One serine gives this site its character: it sits at the start of a target helix, directly after an aspartate and ahead of two more serines. The target is an anti-sigma factor antagonist from an unclassified member of the Spirochaetota, possibly one domain of a longer protein. In this family, phosphorylation of a conserved serine typically controls partner binding.

Target sequence: MVMRMKVSSEKKEKYTLISVKGTLSIENISPFEALLNKTVEEKSHILIDLSELTFIDSSSLGIIVVYFTKSERNERNFALLNVNPDIMQMFRITGLDKRIKIFRDDREAEAALGLGS

The serine is Ser58, and the aspartate is Asp57. Around them lie a loop with Ile26 and Glu27, a helix running through Gly62, Val65 and Val66, and a neighboring helix with Thr94, Leu96 and Arg99. Oily patches thus alternate with charged and polar spots. The binder is an 81-residue minibinder that lays its first two helices and the loop between them on this surface.

Starting binder: MKEELKKEFDFKFAKNMFNVLKRYDDDFFKDYPGLEKLLIKEAKERIKFVNKEAREYLREKAKEYSPQAAKIVDEILEEVE

Predicted structure:
């Protein structure tokens, strides 16, 4: 059985939370990229919850980097939450864990980045 | 799989790969060499099963687009030619 990919966003007081469930790959990345693009164009701080992400390919990692760099240029936070060990290894292999901030959960990210209510 | 359906899948892969490469600004992978390596490795594993016409489509589109895209596609294709 192939699990469906679902992406959603929730606008918080100081940032937008994007949540991804399932798999991200070259074949299904478009809805995720569209949401990233919209949120970056709004110049919102961005937290991405990856707790239900089970697989990611290099093309999808590249899209995350593209929007991370756009967010940096806008002087806005861009961070990842709840990255499981298998997905974390993908970030380590590519060196992305040294560039993009990764937090255990939303509370840690809010405290570190000053995005709490 | 019928020959025509396989051919459509091969061209869809080639088009998707080119669309991914179009998203990167010039010199993007200068700062992300590990990501470049992983992308090429994954593409090499898939490109082995892509017909010659679709591979040439990808080569031509990448060459028309940018030196960075052309370099990456040449590397992806080096072991299948």
């Amino acid at each position: 059985m192939v699990m469906r990919m679902k992406v959603s966003s929730e606008k918080k007081e100081k940032y937008t939370l994007i949540s991804v469930k399932g798999t991200l790959s070259i074949e299904n990345i478009s809805p995720f990229e569209a949401l990233l693009n919209k949120t970056v164009e709004e110049k919102s701080h961005i937290l991405i919850d990856l707790s239900e992400l089970t697989f990611i390919d290099s093309s999808s990692l590249g899209i995350i980097v593209v929007y991370f760099t756009k967010s940096e240029r806008n002087e806005r936070n861009f961070a990842l939450l709840n990255v499981n060990p298998d997905i974390m290894q993908m970030f380590r292999i590519t060196g992305l864990d040294k560039r993009i901030k990764i937090f255990r959960d939303d509370r840690e990210a809010e405290a570190a980045l000053g995005l709490g209510s | 799989m019928k020959e025509e359906l396989k051919k459509e899948f091969d061209f869809k892969f080639a088009k998707n790969m080119f669309n991914v490469l179009k998203r990167y600004d010039d010199d993007f992978f200068k700062d992300y060499p590990g990501l470049e390596k992983l992308l090429i490795k994954e593409a090499k594993e898939r490109i082995k099963f892509v017909n010659k016409e679709a591979r040439e489509y990808l080569r031509e589109k990448a060459k028309e687009y940018s030196p960075q895209a052309a370099k990456i596609v040449d590397e992806i294709l080096e072991e299948v030619e």

Nothing described here was ever made or tested in a laboratory: the structures and the effects on binding are all computed. This starting binder is the first baseline, and each variant is compared with the baseline of its moment.

## Variant 1: Arg46 to Phe

Arg46, on the binder's second helix, forms a salt bridge with the target's Glu27. What happens if an aromatic ring replaces the positive charge?

The mutation is predicted to weaken binding by a large margin, and the baseline stays. The model no longer places the binder with confidence, so no new contacts can be read. The likely reason is charge: phenylalanine cannot pair with Glu27.

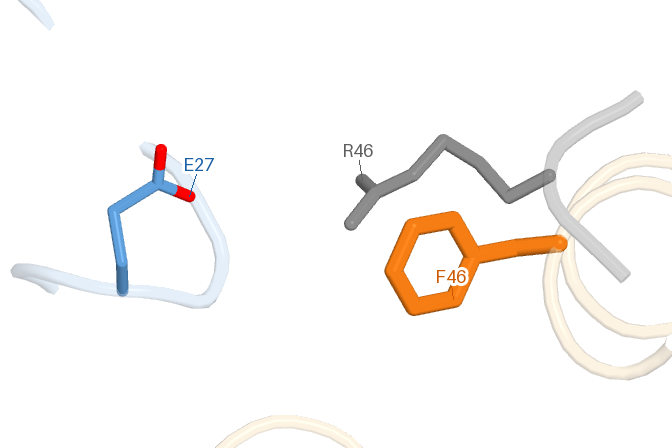
Close-up of Arg46 to Phe, with the old side chain in gray, the new one in orange and the target's Glu27 in blue. Here and below, any dashes link polar atoms that lie close in one sampled model; the text counts only contacts that most of the models share.

## Variant 2: Leu35 to Asn

Leu35, near the start of the binder's second helix, packs against the target's Ser58, Leu61, Gly62 and Thr94. Can a polar side chain of similar size take its place?

Predicted affinity falls sharply, and the baseline is unchanged. Again the binder has no reliable modelled position. Asparagine's polar amide probably suits the oily part of this pocket poorly, Leu61 above all.

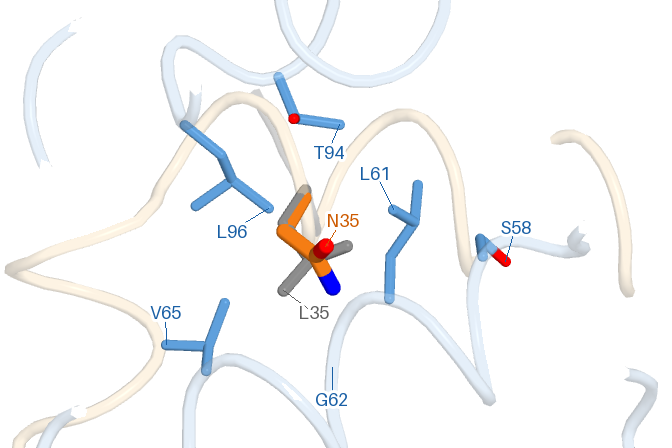
Close-up of Leu35 to Asn, with target residues Ser58, Leu61, Gly62, Val65, Thr94 and Leu96.

## Variant 3: Leu35 to Ala

The same leucine can instead be trimmed to alanine, which stays apolar but is much smaller. Is being apolar enough?

The mutation is computed to be unfavorable, though less severely than asparagine, and the baseline holds. Ala35 only grazes Thr94. Elsewhere, the binder's Phe9 gains packing on the target's Met1, while Val20 loses its contact with Ile26. The simplest inference is that alanine is too short to fill leucine's place.

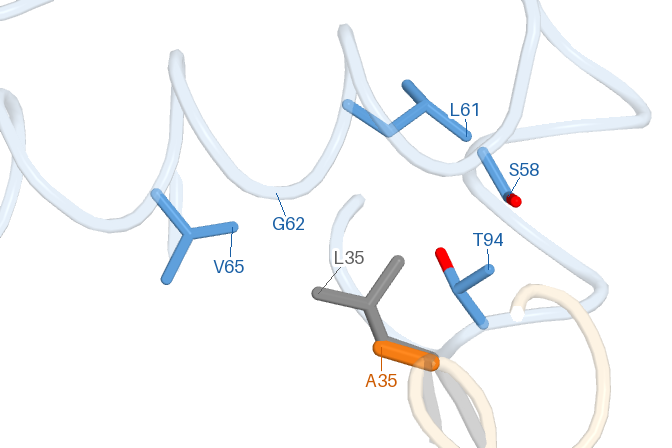
Close-up of Leu35 to Ala, with target residues Ser58, Leu61, Gly62, Val65 and Thr94.

## Variant 4: Leu35 to Ser

Serine is about as small as alanine but carries a hydroxyl. With Ser58 and Thr94 nearby, does that polarity help at position 35?

It is expected to hurt, and the baseline remains. Ser35 keeps only a marginal contact with Thr94. Leu38 now reaches Met90 and Leu39 reaches Ser59, but Asp25 loses its salt bridge with Arg73. As with alanine, the lost bulk is the likely cause; the contacts do not say why asparagine fares worse still.

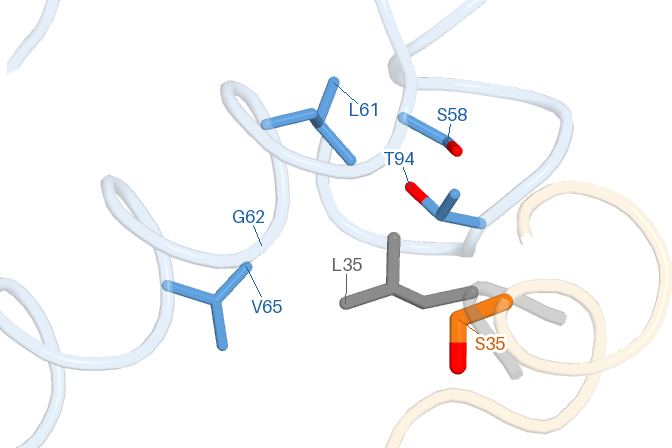
Close-up of Leu35 to Ser, with target residues Ser58, Leu61, Gly62, Val65 and Thr94.

## Variant 5: Glu42 to Ala with Arg46 to His

Glu42, on the second helix, hydrogen-bonds to both the side chain and the backbone of Ser58, despite sitting near the like-charged Asp57. Arg46 pairs with Glu27. What if both change together?

The pair is predicted to be damaging, and the baseline stands. The binder shifts to a different pose, in which Ala42 makes only light contact with Ser58, Ser59 and Gly62, and His46 packs on Ile26. Alanine cannot form the side-chain hydrogen bonds, and histidine is a weaker partner for Glu27 because it is mostly uncharged at neutral pH. The two effects cannot be separated here.

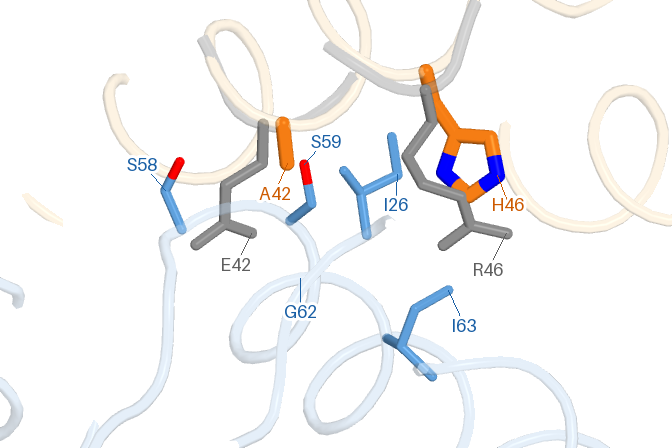
Close-up of Glu42 to Ala with Arg46 to His, the old binder laid onto the new pose, with target residues Ile26, Ser58, Ser59, Gly62 and Ile63.

## Variant 6: Leu39 to Phe

Leu39 lies on the second helix at the edge of the contact, just grazing Ser58. Does a larger, aromatic side chain find more to hold?

It is predicted to strengthen binding, so Phe39 joins the baseline. The ring packs on Ser58 and Ser59, and the binder's Phe28 also gains contact with Gly62. The added size probably lets this position cover the serines that leucine scarcely met.

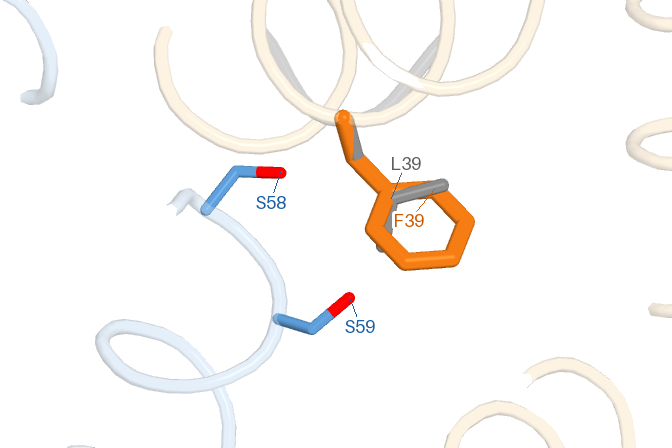
Close-up of Leu39 to Phe, with target residues Ser58 and Ser59.

## Variant 7: Tyr32 to Ile with Glu42 to Asn

Tyr32, in the loop before the second helix, packs on Val65, Leu96 and Arg99 and hydrogen-bonds to Arg99. Glu42 holds Ser58 as before. Can an oily residue and a neutral amide stand in for them?

Predicted affinity drops heavily, and the baseline with Phe39 is kept. Ile32 still packs on Val65 and Leu96 but loses Arg99. Asn42 keeps a hydrogen bond to Ser58 but not the one to its backbone, and Leu35 no longer packs on Ser58. Lost polar contacts are a plausible cause, though the blame cannot be divided.

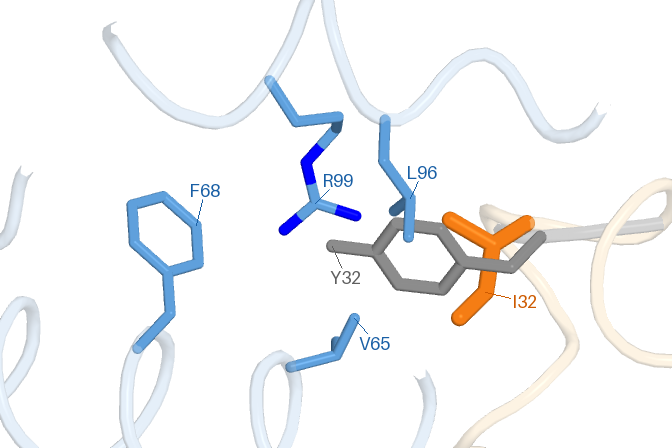
Close-up of Tyr32 to Ile from this double variant, with target residues Val65, Phe68, Leu96 and Arg99.

## Variant 8: Val20 to Arg

Val20, on the first helix, packs on Ile26 and Ser59, with the acidic Glu33 not far off. Would a positive charge here be worth having?

The mutation is computed to be unfavorable, and the baseline does not move. Arg20 keeps both old contacts and does form a salt bridge with Glu33. But Phe13 loses Ile26, Asn16 loses its hydrogen bond to the backbone of Ile26, and Phe28 loses Val66. The new charge pair apparently does not repay those losses; Arg23 already serves Glu33.

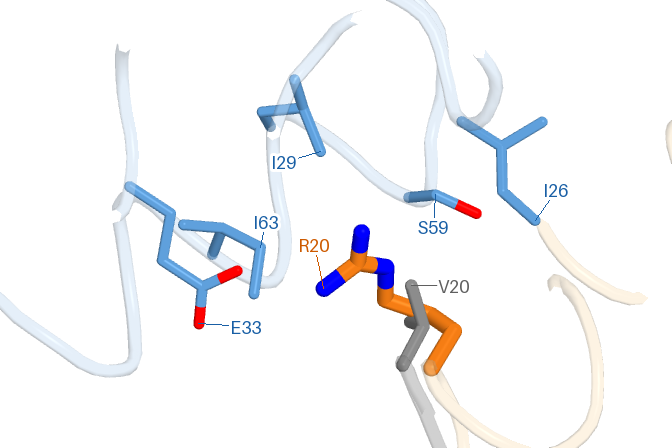
Close-up of Val20 to Arg, with target residues Ile26, Ile29, Glu33, Ser59 and Ile63.

## Variant 9: Phe28 to Arg with Phe39 to Tyr

Phe28, in the loop, packs on Gly62, Val65 and Val66, while Phe39 covers Ser58 and Ser59. What follows if the first becomes charged and the second gains a hydroxyl?

Together they are predicted to weaken binding, and the baseline stays put. Arg28 packs on Val65 and Thr69 but comes close to the target's Arg73, a like charge. Tyr39 has only faint contact with the two serines. Tyr24 gains hydrogen bonds to the backbone of Ser58 and Gly62, evidently not enough. A charge on an oily patch near another positive charge is a likely contributor, but neither mutation is isolated.

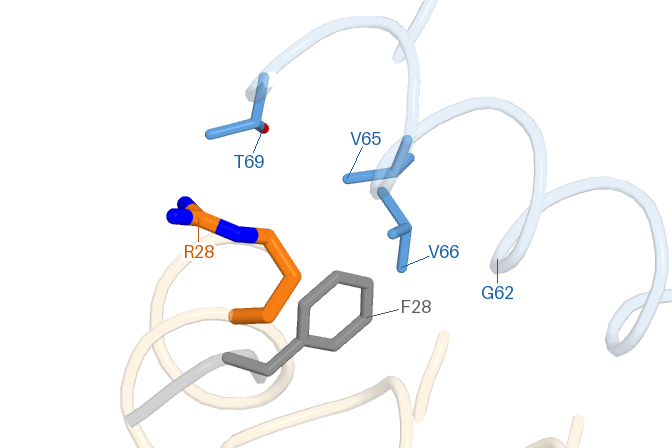
Close-up of Phe28 to Arg from this double variant, with target residues Gly62, Val65, Val66 and Thr69.

## Variant 10: Leu35 to Ala with Arg46 to Asn

In the current baseline, Leu35 packs on Ser58, Leu61 and Thr94, and Arg46 pairs with Glu27. How does the binder cope when both are cut back at once?

The combination is predicted to be strongly damaging, and the baseline survives. The model finds no dependable placement for the binder. Lost apolar bulk and a lost charge pair would both be expected to hurt, but their shares remain unknown.

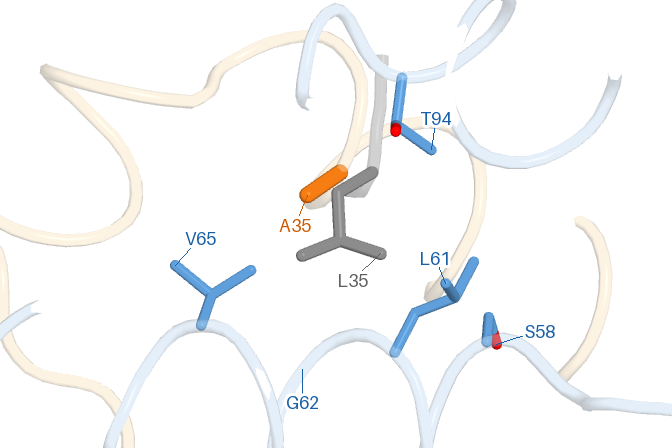
Close-up of Leu35 to Ala from this double variant, with target residues Ser58, Leu61, Gly62, Val65 and Thr94.

## Variant 11: Arg55 to Lys

Arg55 is on the third helix and has no lasting contact with the target. Does swapping one positive charge for another matter there?

It is predicted to be tolerated, with essentially no change, and the baseline is left as it was. Lys55 also stays clear of the target. Asn16 loses its hydrogen bond to the backbone of Ile26, without visible cost. Keeping the charge at a remote position probably changes little.

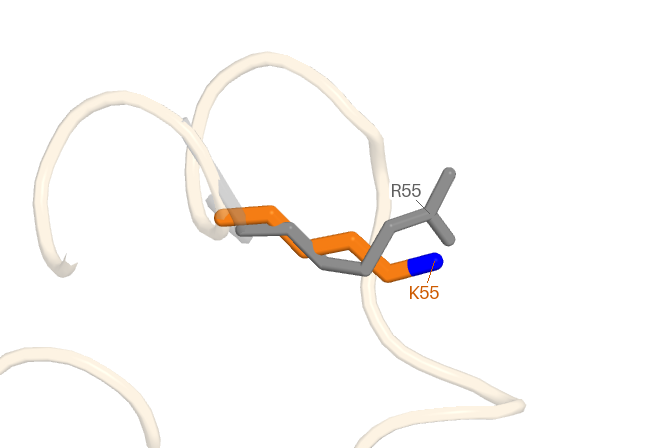
Close-up of Arg55 to Lys, with no target residue close enough to be drawn.

## Variant 12: Asn16 to Leu

Asn16, on the first helix, packs on Ile26 and hydrogen-bonds to its backbone. Is it worth giving up that bond for an oily side chain?

The mutation is computed to be favorable, and Leu16 enters the baseline beside Phe39. Leu16 packs on Ile26 and Glu27. Next to an isoleucine, apolar contact seems to be worth more than the hydrogen bond it replaces.

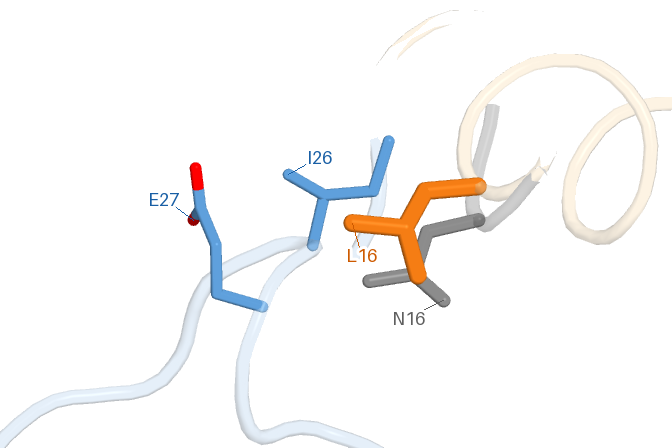
Close-up of Asn16 to Leu, with target residues Ile26 and Glu27.

## Variant 13: Arg46 to Trp

Arg46 still bridges to Glu27 in the new baseline. Could tryptophan, the largest side chain, make up in surface what it lacks in charge?

Predicted affinity falls by a wide margin, and the baseline is retained. Trp46 settles on no target residue, and Leu35 loses Thr94. Size does not appear to substitute for the positive charge facing Glu27.

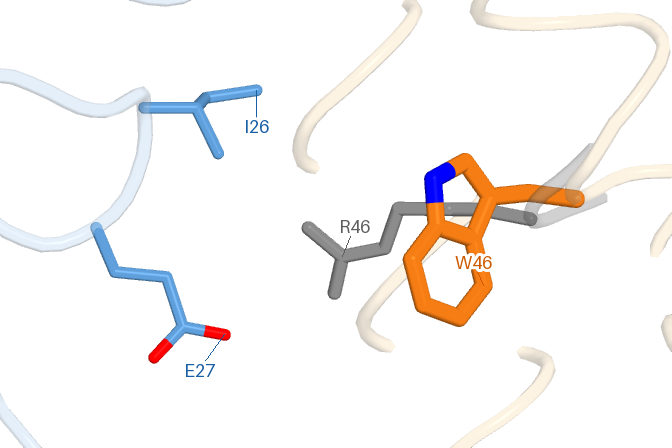
Close-up of Arg46 to Trp, with target residues Ile26 and Glu27.

## Variant 14: Arg46 to Pro

Proline at this same position removes the charge and is also a poor fit inside a helix. How much does the interface feel it?

It is expected to hurt badly, and the baseline carries on. Pro46 has no stable contact with the target; Leu35 loses Thr94 and Phe39 loses Ser59. The missing salt bridge is one likely cause, and strain in the second helix may be another.

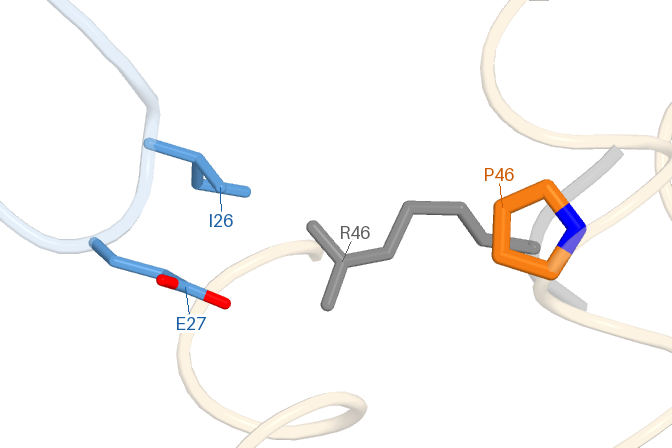
Close-up of Arg46 to Pro, with target residues Ile26 and Glu27.

## Variant 15: Phe39 to Leu

Phe39 packs on Ser58 and Ser59. This mutation restores the starting leucine, now with Leu16 also present. Does the ring still matter?

The reversal is predicted to be severely damaging, so Phe39 stays in the baseline. Leu39 packs on Ser58 but not on Ser59. The smaller side chain covers less of the serine edge, although that one contact hardly accounts for so large a fall.

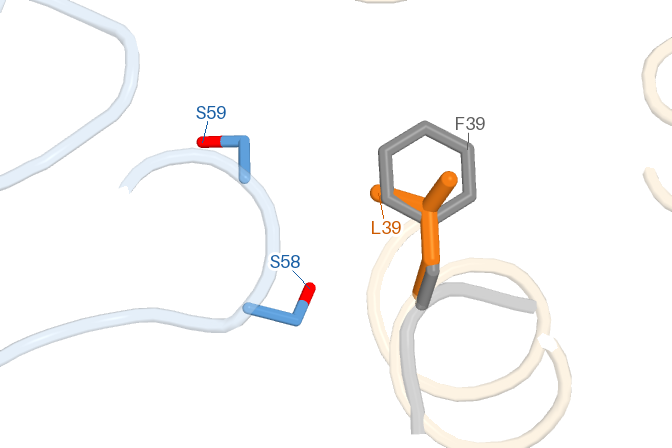
Close-up of Phe39 to Leu, with target residues Ser58 and Ser59.

## Variant 16: Tyr32 to Phe

In the current baseline, Tyr32 packs on Val65, Leu96 and Arg99, without the hydrogen bond to Arg99 seen at the start. Is its hydroxyl dispensable?

Its removal is computed to be unfavorable, and the baseline persists. Phe32 packs on the same three residues, so the contacts do not explain the loss. The only chemical difference is the hydroxyl, which hints that some polarity is useful here.

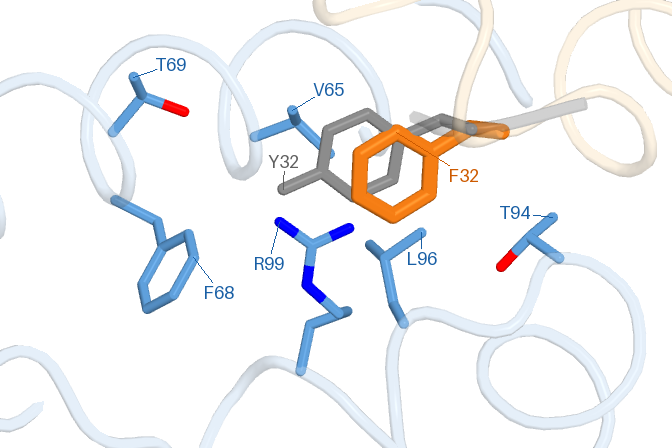
Close-up of Tyr32 to Phe, with target residues Val65, Phe68, Thr69, Thr94, Leu96 and Arg99.

## Variant 17: Arg23 to Leu with Glu42 to Arg

Arg23, on the first helix, packs on Ile63 and Glu33 and forms a salt bridge with Glu33. Glu42 hydrogen-bonds to Ser58 beside Asp57. What if the first loses its charge and the second reverses it?

The pair is predicted to weaken binding greatly, and the baseline is untouched. No trustworthy pose emerges. Leucine cannot pair with Glu33, which is one likely cost; whether arginine near Asp57 helps or harms cannot be told from this pair.

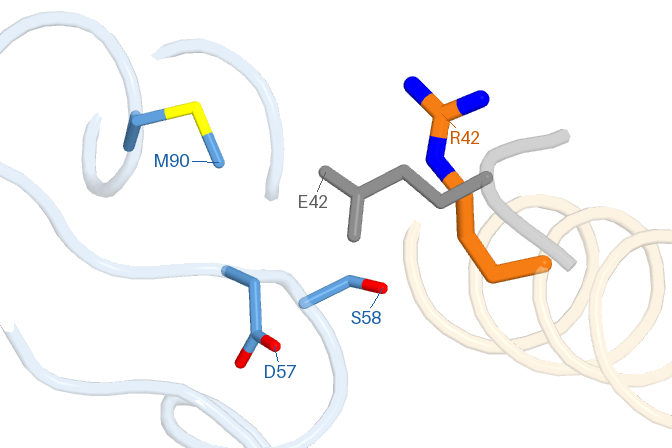
Close-up of Glu42 to Arg from this double variant, with target residues Asp57, Ser58 and Met90.

## Variant 18: Lys22 to Ser with Tyr32 to Asn

Lys22, on the first helix, has no lasting target contact, while Tyr32 packs on Val65, Leu96 and Arg99. What does a small polar residue do at each place?

Together they are predicted to be advantageous, and both enter the baseline. Ser22 still touches nothing on the target. Asn32 gives up the packing but hydrogen-bonds to Arg99, and Leu35 loses Thr94. The polar link to Arg99 may be what helps, but Ser22 could have contributed too.

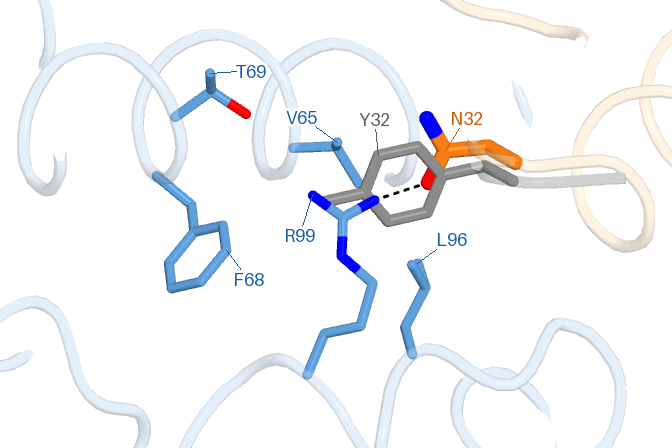
Close-up of Tyr32 to Asn from this double variant, with target residues Val65, Phe68, Thr69, Leu96 and Arg99.

## Variant 19: Lys44 to Ala

Lys44 is on the second helix and has no steady contact with the target. Is it free to become alanine?

The mutation is predicted to be damaging, and heavily so; the baseline keeps Lys44. The binder loses its confident placement. Since the lysine touches nothing on the target, the contacts offer no explanation.

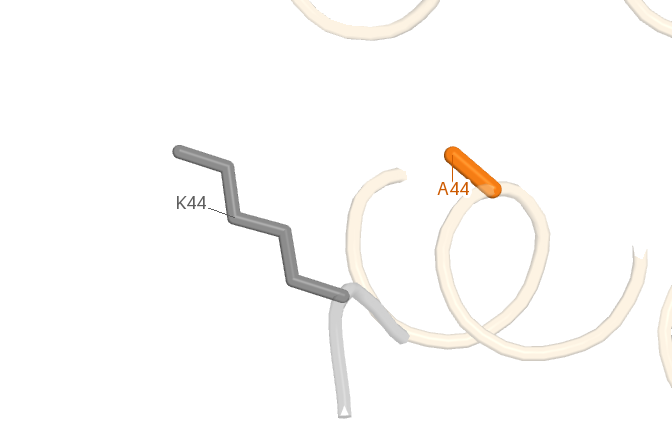
Close-up of Lys44 to Ala, the variant laid onto the earlier design's pose, with no target residue close enough to be drawn.

## The best design and what the site asks for

The best design is the baseline left by the Lys22 and Tyr32 pair. It differs from the start by Asn16 to Leu, Lys22 to Ser, Tyr32 to Asn and Leu39 to Phe, and its predicted affinity is far higher than the starting binder's.

Final binder: MKEELKKEFDFKFAKLMFNVLSRYDDDFFKDNPGLEKLFIKEAKERIKFVNKEAREYLREKAKEYSPQAAKIVDEILEEVE

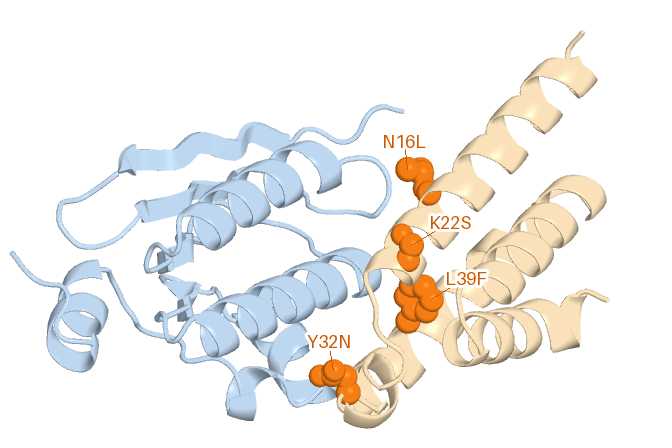
The whole final complex, with the target in pale blue, the binder in pale orange and the side chains that differ from the start as orange spheres.

The predictions favor a binder that matches each patch of this target in kind. Around Ser58 and Leu61, position 35 wants leucine's apolar bulk: alanine, serine and asparagine all fall short. Position 39 wants a phenylalanine over Ser58 and Ser59. Beside Ile26, position 16 gains from leucine, and position 20 is better as valine than as arginine.

Facing Glu27, position 46 wants arginine. Every replacement tried there comes out worse, including three tested alone that lack the charge. Glu42 at Ser58 and Arg23 at Glu33 look valuable, as does Phe28 over Gly62, Val65 and Val66, but these were changed only alongside other residues, so the evidence is weaker. Near Arg99, position 32 seems to prefer a polar group, with asparagine the best seen, though it arrived together with Ser22.

What to avoid, then, is shrinking or polarizing position 35, removing the charge opposite Glu27, and trading oily contacts for an extra charge. Lack of contact is no guarantee of freedom either: Arg55 accepts lysine, yet Lys44 does not accept alanine, for reasons the model leaves open.